# Design review: a minibinder against ribonuclease VapC

The target is ribonuclease VapC: MIVLDTSALIDLFRGGEEVKGVIGGDVTTTIINYYEIFVGIRRYRSKTEEKFFRRFFSDIRILDFNLTAAERSSEIMARLMDLGISINAFDILISGIAVASGGETLMTKDRDFLSIAKVTELNIKVY

The starting binder is: NEEDDPSGYAQIRRLIVLIMLELAEEMAEEEGDEEMLEYVARARRGEIKIDEAFKKLFYWLFLR

Predicted complex (target, then binder):
């Protein structure tokens, strides 16, 4: 199962060549990534983009932030704090969701996830 | 190698183009754009490569 971060979703929307070599298996994203996409849609009020993403998200799995995800996210955050590493909280929540849901790979352009990779078994592919 | 990833990238790329075709058809019908309606029909018949269709549809839907 491959989990797409917001940057990977946007790349796929815009033409997606860079993600081609790394996507394998079932494609998913998280409820946090859904939130981030729709913040942009509502801010810029793009009707056509809204229609596209509503249909797109109706056809792929969206992973929820549940109790197990909260447990995994808190473990990741605590480990990063022990190492003195400061990371965007949403990136940590996305990673905890991926781990809790049995995600094998997280795909992103955000290099902050390289720090998260140090404290989790999640295979993080930064491209 | 596409055989090593038969369900991931190829599926999601196909899904994206299918959604764009549906939206383009709806908008072209509303606008009376017969040329785009013919393009959608050609794409659905498989007469247009996926990457080519993506570029045309993306421009027409989001950039024009």
């Amino acid at each position: 199962m491959i989990v797409l971060d917001t940057s990977a979703l946007i790349d796929l929307f815009r033409g997606g060549e860079e993600v081609k070599g790394v996507i394998g298996g079932d494609v998913t994203t998280t409820i946090i990534n859904y939130y981030e996409i729709f913040v942009g849609i509502r801010r810029y009020r793009s009707k056509t983009e809204e229609k596209f993403f509503r249909r797109f998200f109706s056809d792929i799995r969206i992973l929820d932030f549940n109790l197990t995800a909260a447990e995994r996210s808190s473990e990741i955050m605590a480990r990063l704090m022990d190492l003195g590493i400061s990371i965007n909280a949403f990136d940590i929540l996305i990673s905890g969701i991926a781990v809790a849901s049995g995600g094998e790979t997280l795909m992103t352009k955000d290099r902050d996830f390289l720090s998260i990779a140090k404290v989790t078994e999640l295979n993080i592919k930064v491209y | 190698n596409e055989e090593d990833d038969p369900s991931g990238y190829a599926q999601i790329r196909r899904l994206i183009v299918l959604i764009m075709l549906e939206l383009a058809e709806e908008m072209a019908e509303e606008e009376g754009d017969e040329e785009m309606l013919e393009y959608v029909a050609r794409a659905r018949r498989g007469e247009i490569k996926i990457d080519e269709a993506f570029k045309k549809l993306f421009y027409w839907l989001f950039l024009r």

All structures and outcomes here are computed predictions, and none has been tested by experiment.

## The helices beside target Thr48 and Phe52

Trial 1 mutates binder Asp5 to Phe and Leu23 to Phe, which presumably makes it far inferior in predicted binding to its parent, the starting design. Position 5, in a loop, makes no lasting contact either way. On helix 1, Phe23 keeps the leucine's contacts with target Lys51 and Phe52 and adds Arg55, so the contacts do not explain the loss.

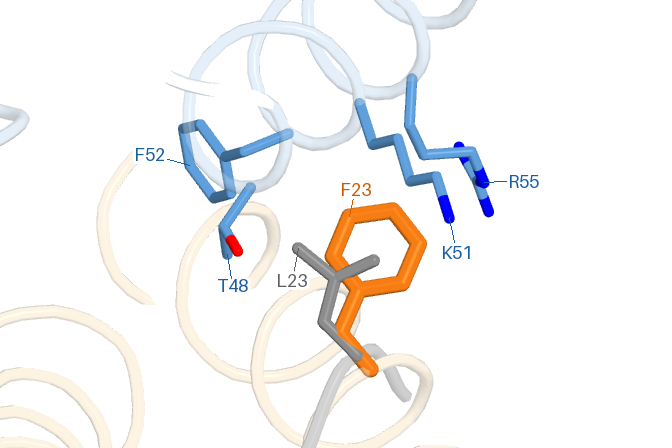
Leu23 to Phe, with the old side chain in gray, the new one in orange, and target Thr48, Lys51, Phe52 and Arg55 in blue. Here and below, any dashes link polar atoms that lie close in one sampled model; a bond that most other predictions lack is treated as absent in the text.

In trial 2, Tyr9 to Gln and Leu61 to Phe may render the binder much less potent than the parent in modelled binding. In the parent, Tyr9 on helix 1 lies against target Leu12, Val19, Lys20 and Ile23, while Leu61 on helix 3 meets target Thr48. The variant cannot be placed reliably. Losing the tyrosine ring is a plausible cost, but the two effects cannot be separated.

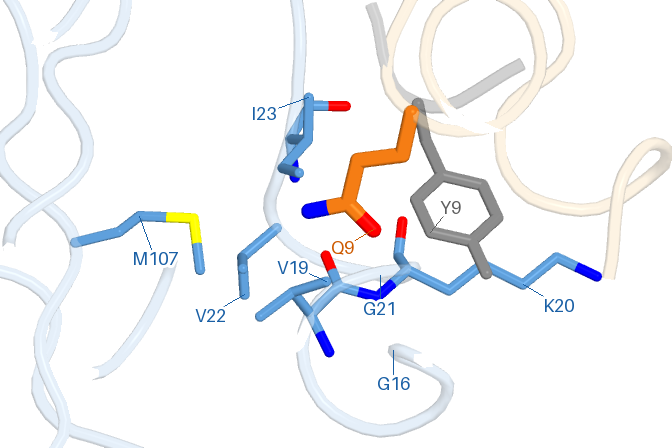
Tyr9 to Gln, overlaid on the parent's pose near target Val19, Lys20 and Ile23.

When trial 3 introduces Leu61 to His alone, predicted binding declines sharply. No dependable pose emerges, but the contact with target Thr48 may suit an aliphatic side chain better than a ring, which would also fit trial 2.

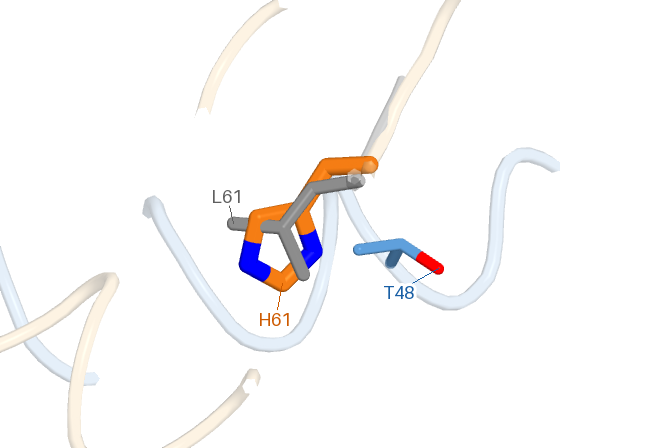
Leu61 to His, overlaid on the parent's pose beside target Thr48.

## Around target Leu12 to Gly15

Trial 4 pairs Glu3 to Asp with Phe54 to His, which on this prediction would make binding stronger. Loop position 3 has no persistent contact before or after. On helix 3, Phe54 rests against target Arg14 and Gly15, whereas His54 keeps the Gly15 contact and hydrogen bonds to the backbone of target Phe13. Binder Met20 also gains contact with that phenylalanine. Giving an exposed backbone a polar partner is the likely benefit, though neither mutation is tested alone. Both carry forward into the new parent.

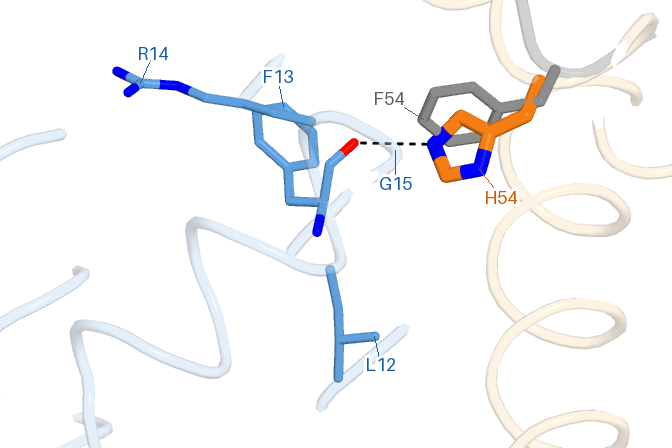
Phe54 to His, beside target Leu12, Phe13, Arg14 and Gly15.

Under Ile16 to Arg, in trial 5, computed affinity goes down steeply. Ile16 on helix 1 sits against target Leu12, Phe52 and Phe56, and the arginine variant finds no convincing placement. Burying a charge among these nonpolar groups is probably too costly.

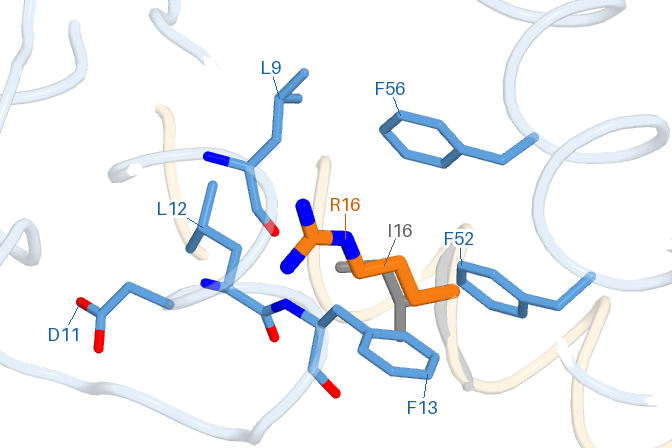
Ile16 to Arg, overlaid on the parent's pose among target Leu12, Phe13, Phe52 and Phe56.

Phe58 to Leu, in trial 6, is predicted to be unfavorable for binding. Both side chains reach from helix 3 to target Phe13 and Arg14, but leucine offers less surface and no aromatic face, which may loosen the fit. Elsewhere, binder His54 loses target Gly15, while binder Ile12 gains target Val27.

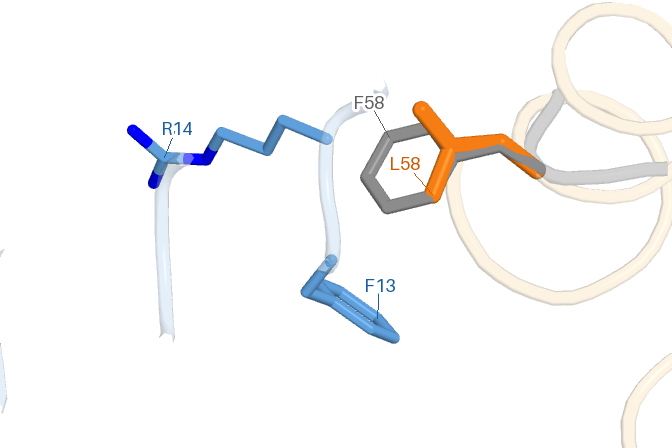
Phe58 to Leu, facing target Phe13 and Arg14.

## The surface around target Phe52, Arg55 and Asp59

Trial 7 combines Ile16 to Leu and Glu22 to Trp, presumably leaving the binder inferior to the parent in modelled binding. Leu16 retains target Leu12, Phe52 and Phe56, and binder Ile12 again picks up target Val27. Further along helix 1, Trp22 leans on target Arg55 where the glutamate forms a salt bridge. Either the lost charge pair or the altered branching at position 16 could be responsible.

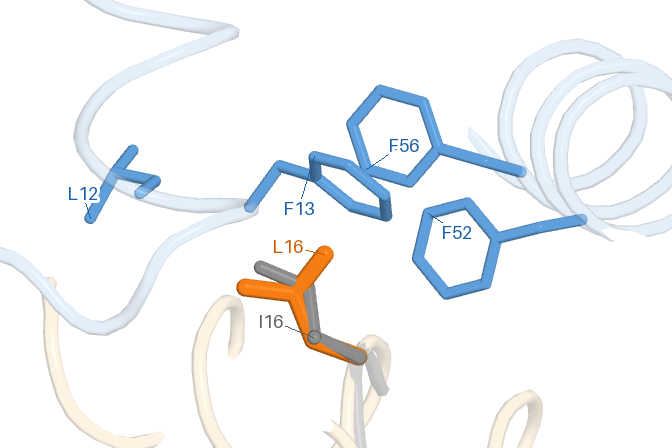
Ile16 to Leu, among target Leu12, Phe13, Phe52 and Phe56.

In trial 8, Met20 to Ala and Phe62 to Arg are expected to render the binder far less potent. Met20 on helix 1 spans target Phe13 and Phe52, but alanine only grazes the latter. Phe62 on helix 3 covers target Phe13, Thr48 and Glu49, while arginine holds no lasting contact. Both mutations strip nonpolar cover from the same patch, which probably outweighs a contact gained between binder Ile12 and target Val27.

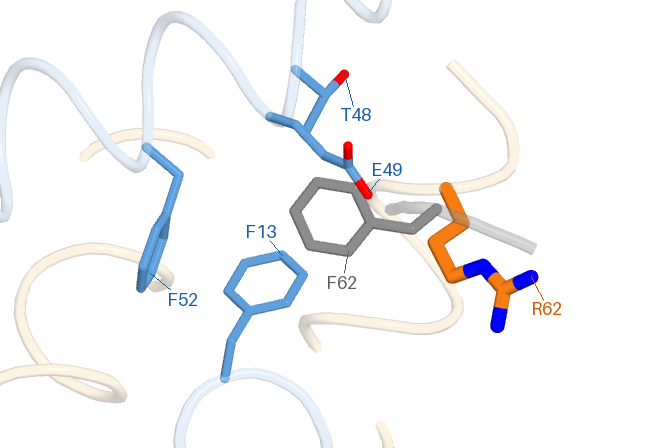
Phe62 to Arg, near target Phe13, Thr48, Glu49 and Phe52.

When trial 9 brings Ala10 to Gly and Met20 to Phe into the parent, predicted binding falls a long way. Ala10 has no regular target partner, and the variant's placement is uncertain. A rigid ring may fit against target Phe13 and Phe52 less readily than flexible methionine, though this trial does not isolate it.

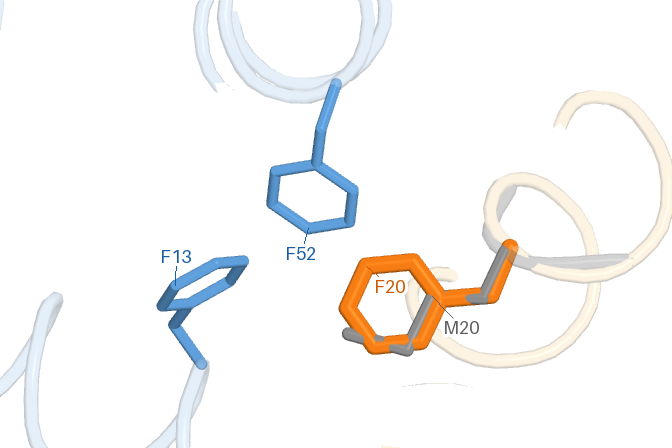
Met20 to Phe, overlaid on the parent's pose beside target Phe13 and Phe52.

On the prediction for trial 10, Ile19 to Tyr would make binding weaker. This helix 1 position keeps target Phe52, Arg55 and Phe56, and the tyrosine also touches and hydrogen bonds to target Asp59. However, binder Leu15 loses its hold on target Phe56 and Asp59. The larger side chain seems to gain contacts at its neighbor's expense.

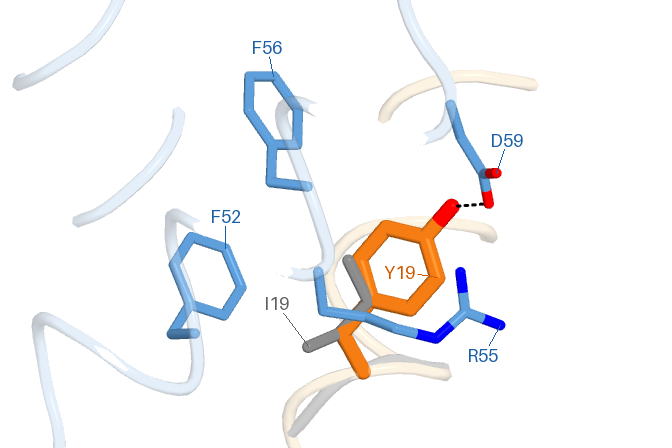
Ile19 to Tyr, against target Phe52, Arg55, Phe56 and Asp59.

Under Ile19 to Gln, in trial 11, expected affinity drops heavily. There is no trustworthy pose to inspect, but an amide is probably a poor partner for target Phe52 and Phe56. Together with the tyrosine result, this suggests that position 19 needs a compact, nonpolar side chain.

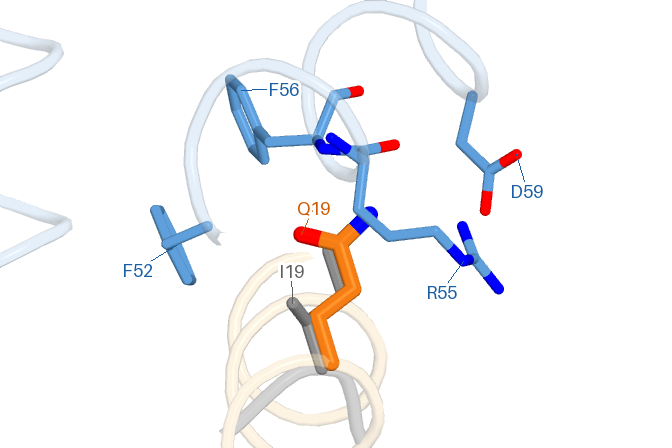
Ile19 to Gln, overlaid on the parent's pose with target Phe52, Arg55, Phe56 and Asp59.

Leu18 to Arg, in trial 12, is computed to be favorable for binding. Leu18 on helix 1 makes no consistent contact, whereas arginine reaches target Asp59 to form a salt bridge. Binder Glu26 also regains the bridge to target Arg55 seen in the starting design. Unlike at position 16, arginine here has an opposite charge to meet at the rim of the nonpolar patch, which likely explains the gain. Arg18 joins the parent.

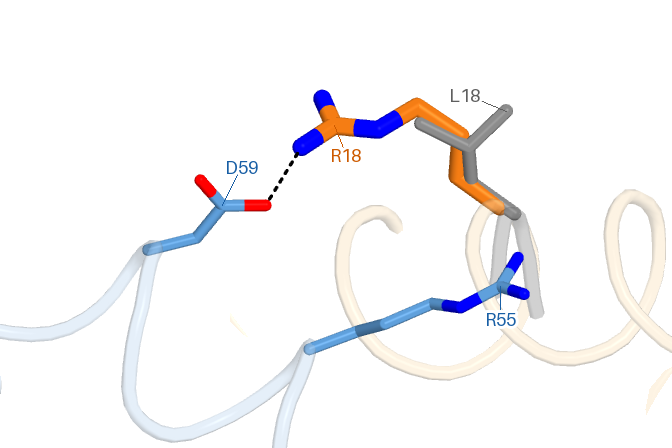
Leu18 to Arg, near target Arg55 and Asp59.

## Along the target loop from Gly15 to Val27

Trial 13 makes Asp5 to Tyr and His54 to Asn, presumably leaving predicted binding on par with the parent. Asp5 only brushes target Ile23 and Gly24, while Tyr5 lies along target Lys20 and hydrogen bonds to it. Asn54 loses target Gly15 but preserves the bond to the target's Phe13 backbone, suggesting that another polar side chain can serve here. Binder Ile12, Arg13 and Asp51 gain contacts with target Leu4, Leu12 and Glu17 respectively, while binder Tyr9 stops resting against target Ile23. The changes may offset one another, and neither mutation is kept.

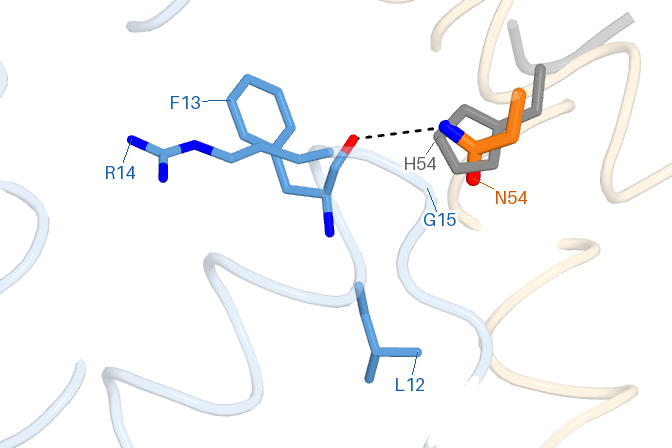
His54 to Asn, beside target Leu12, Phe13, Arg14 and Gly15.

In trial 14, Glu2 to Asp and Ala10 to Gly may render the binder more potent than the parent in computed binding. The parent's Glu2, in the opening loop, has no stable partner. Asp2 settles against target Lys20 in a salt bridge, despite the like charge of target Glu17 nearby. Position 10 still makes no lasting contact, but binder Gly8 gains a backbone hydrogen bond with target Ile23 as binder Tyr9 gives up its packing there. The salt bridge, a small shift at the start of helix 1, or both could account for the gain. Both mutations carry forward, and the tolerance of Gly10 here makes Phe20 the likelier problem in trial 9.

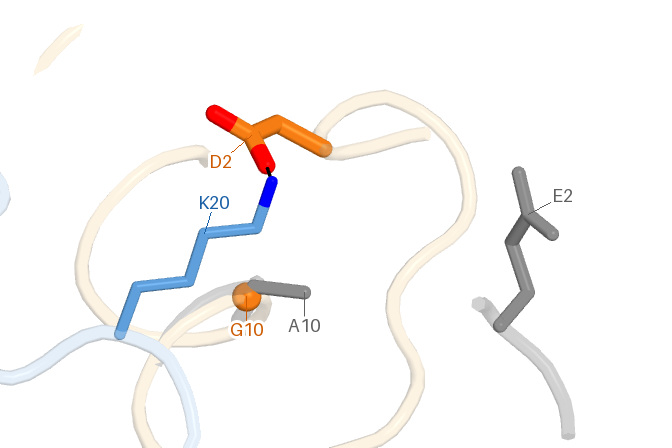
Glu2 to Asp and Ala10 to Gly, with the old binder overlaid on the new pose and target Lys20 drawn.

When trial 15 introduces Gly8 to Tyr and His54 to Ile, modelled binding declines greatly. Tyr8 lies across target Gly24, Gly25 and Asp26, but binder positions 8 and 9 lose their backbone hydrogen bonds to target Ile23, and binder Arg13 loses its bond to target Gly16. Ile54, whose side chain cannot hydrogen bond, merely skims target Phe13 and Gly15. Added packing, including binder Tyr9 on target Ile23 and binder Phe62 on target Phe52, apparently cannot replace these bonds. Either mutation could dominate.

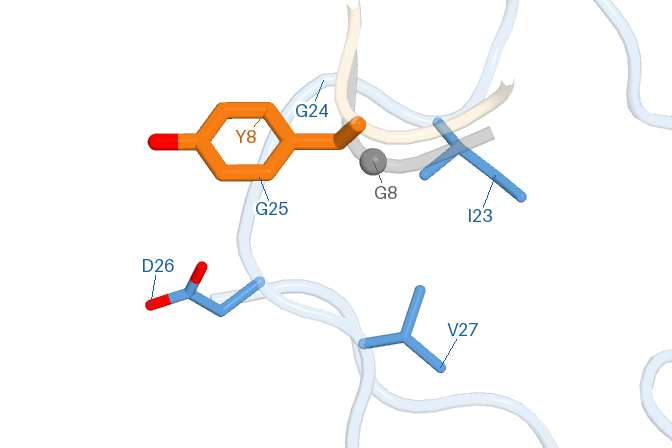
Gly8 to Tyr, along target Ile23 through Val27.

## The rim at target Thr48, Lys51 and Arg55

Trial 16 combines Glu26 to Arg and Leu61 to Gly, which on this prediction would make binding much weaker. The variant has no well-defined pose, so the reasoning rests on the parent. Arg26 would turn a helix 1 salt bridge with target Arg55 into repulsion, while Gly61 would remove the side chain meeting target Thr48 and might destabilize helix 3.

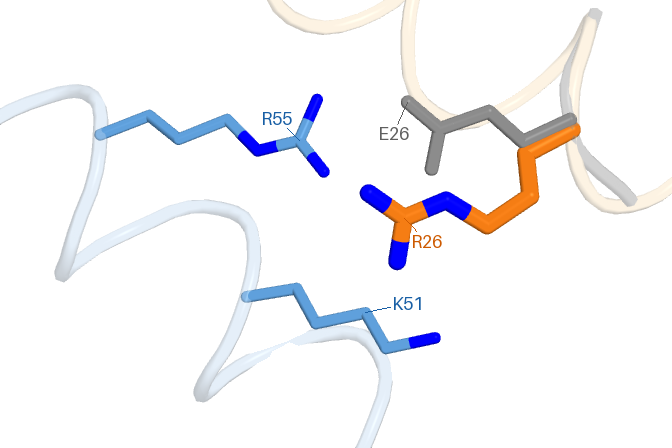
Glu26 to Arg, overlaid on the parent's pose near target Lys51 and Arg55.

Under Asp2 to Gln and Leu23 to Gln, in trial 17, predicted affinity goes far down. Again the binder cannot be positioned with confidence. Gln2 lacks the charge that pairs with target Lys20, and Gln23 puts an amide where leucine meets target Lys51 and Phe52. Both are plausible costs.

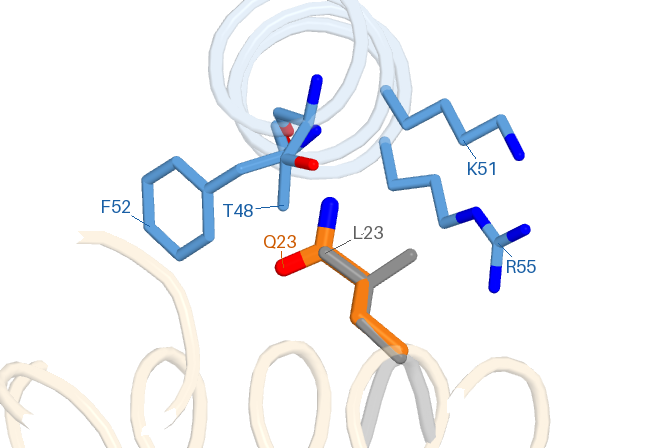
Leu23 to Gln, overlaid on the parent's pose near target Thr48, Lys51, Phe52 and Arg55.

## The whole interface

The best design is that of trial 14, with predicted binding far better than the start and a confidently modelled interface. It carries Glu2 to Asp, Glu3 to Asp, Ala10 to Gly, Leu18 to Arg and Phe54 to His.

Its sequence is: NDDDDPSGYGQIRRLIVRIMLELAEEMAEEEGDEEMLEYVARARRGEIKIDEAHKKLFYWLFLR

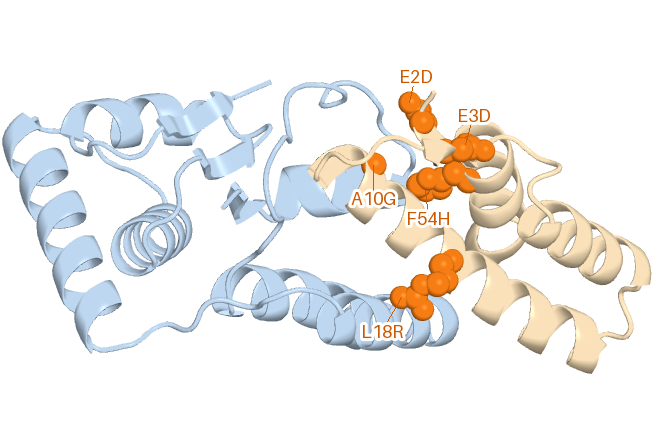
The final complex, with the target in pale blue, the binder in pale orange, and side chains that differ from the start as orange spheres.

The predictions favor a nonpolar center over target Leu12, Phe13, Phe52 and Phe56. The binder supplies it through Tyr9, Ile12, Leu15, Ile16, Ile19, Met20 and Leu23 on helix 1, and extends it with Phe58, Leu61 and Phe62 on helix 3. Single mutations give the clearest support for aliphatic side chains at 16, 19 and 61 and an aromatic one at 58.

Around that center, they favor complementary charges: binder Arg18 for target Asp59 and, less directly tested, acids at binder 22 and 26 for target Arg55 and at binder 2 for target Lys20. The target's exposed backbone appears to suit a hydrogen-bonding side chain at binder 54 and a close-fitting glycine at binder 8. They argue against polar or charged groups in the center, against shrinking its large side chains, and against extra bulk that adds contacts while displacing neighbors or backbone hydrogen bonds.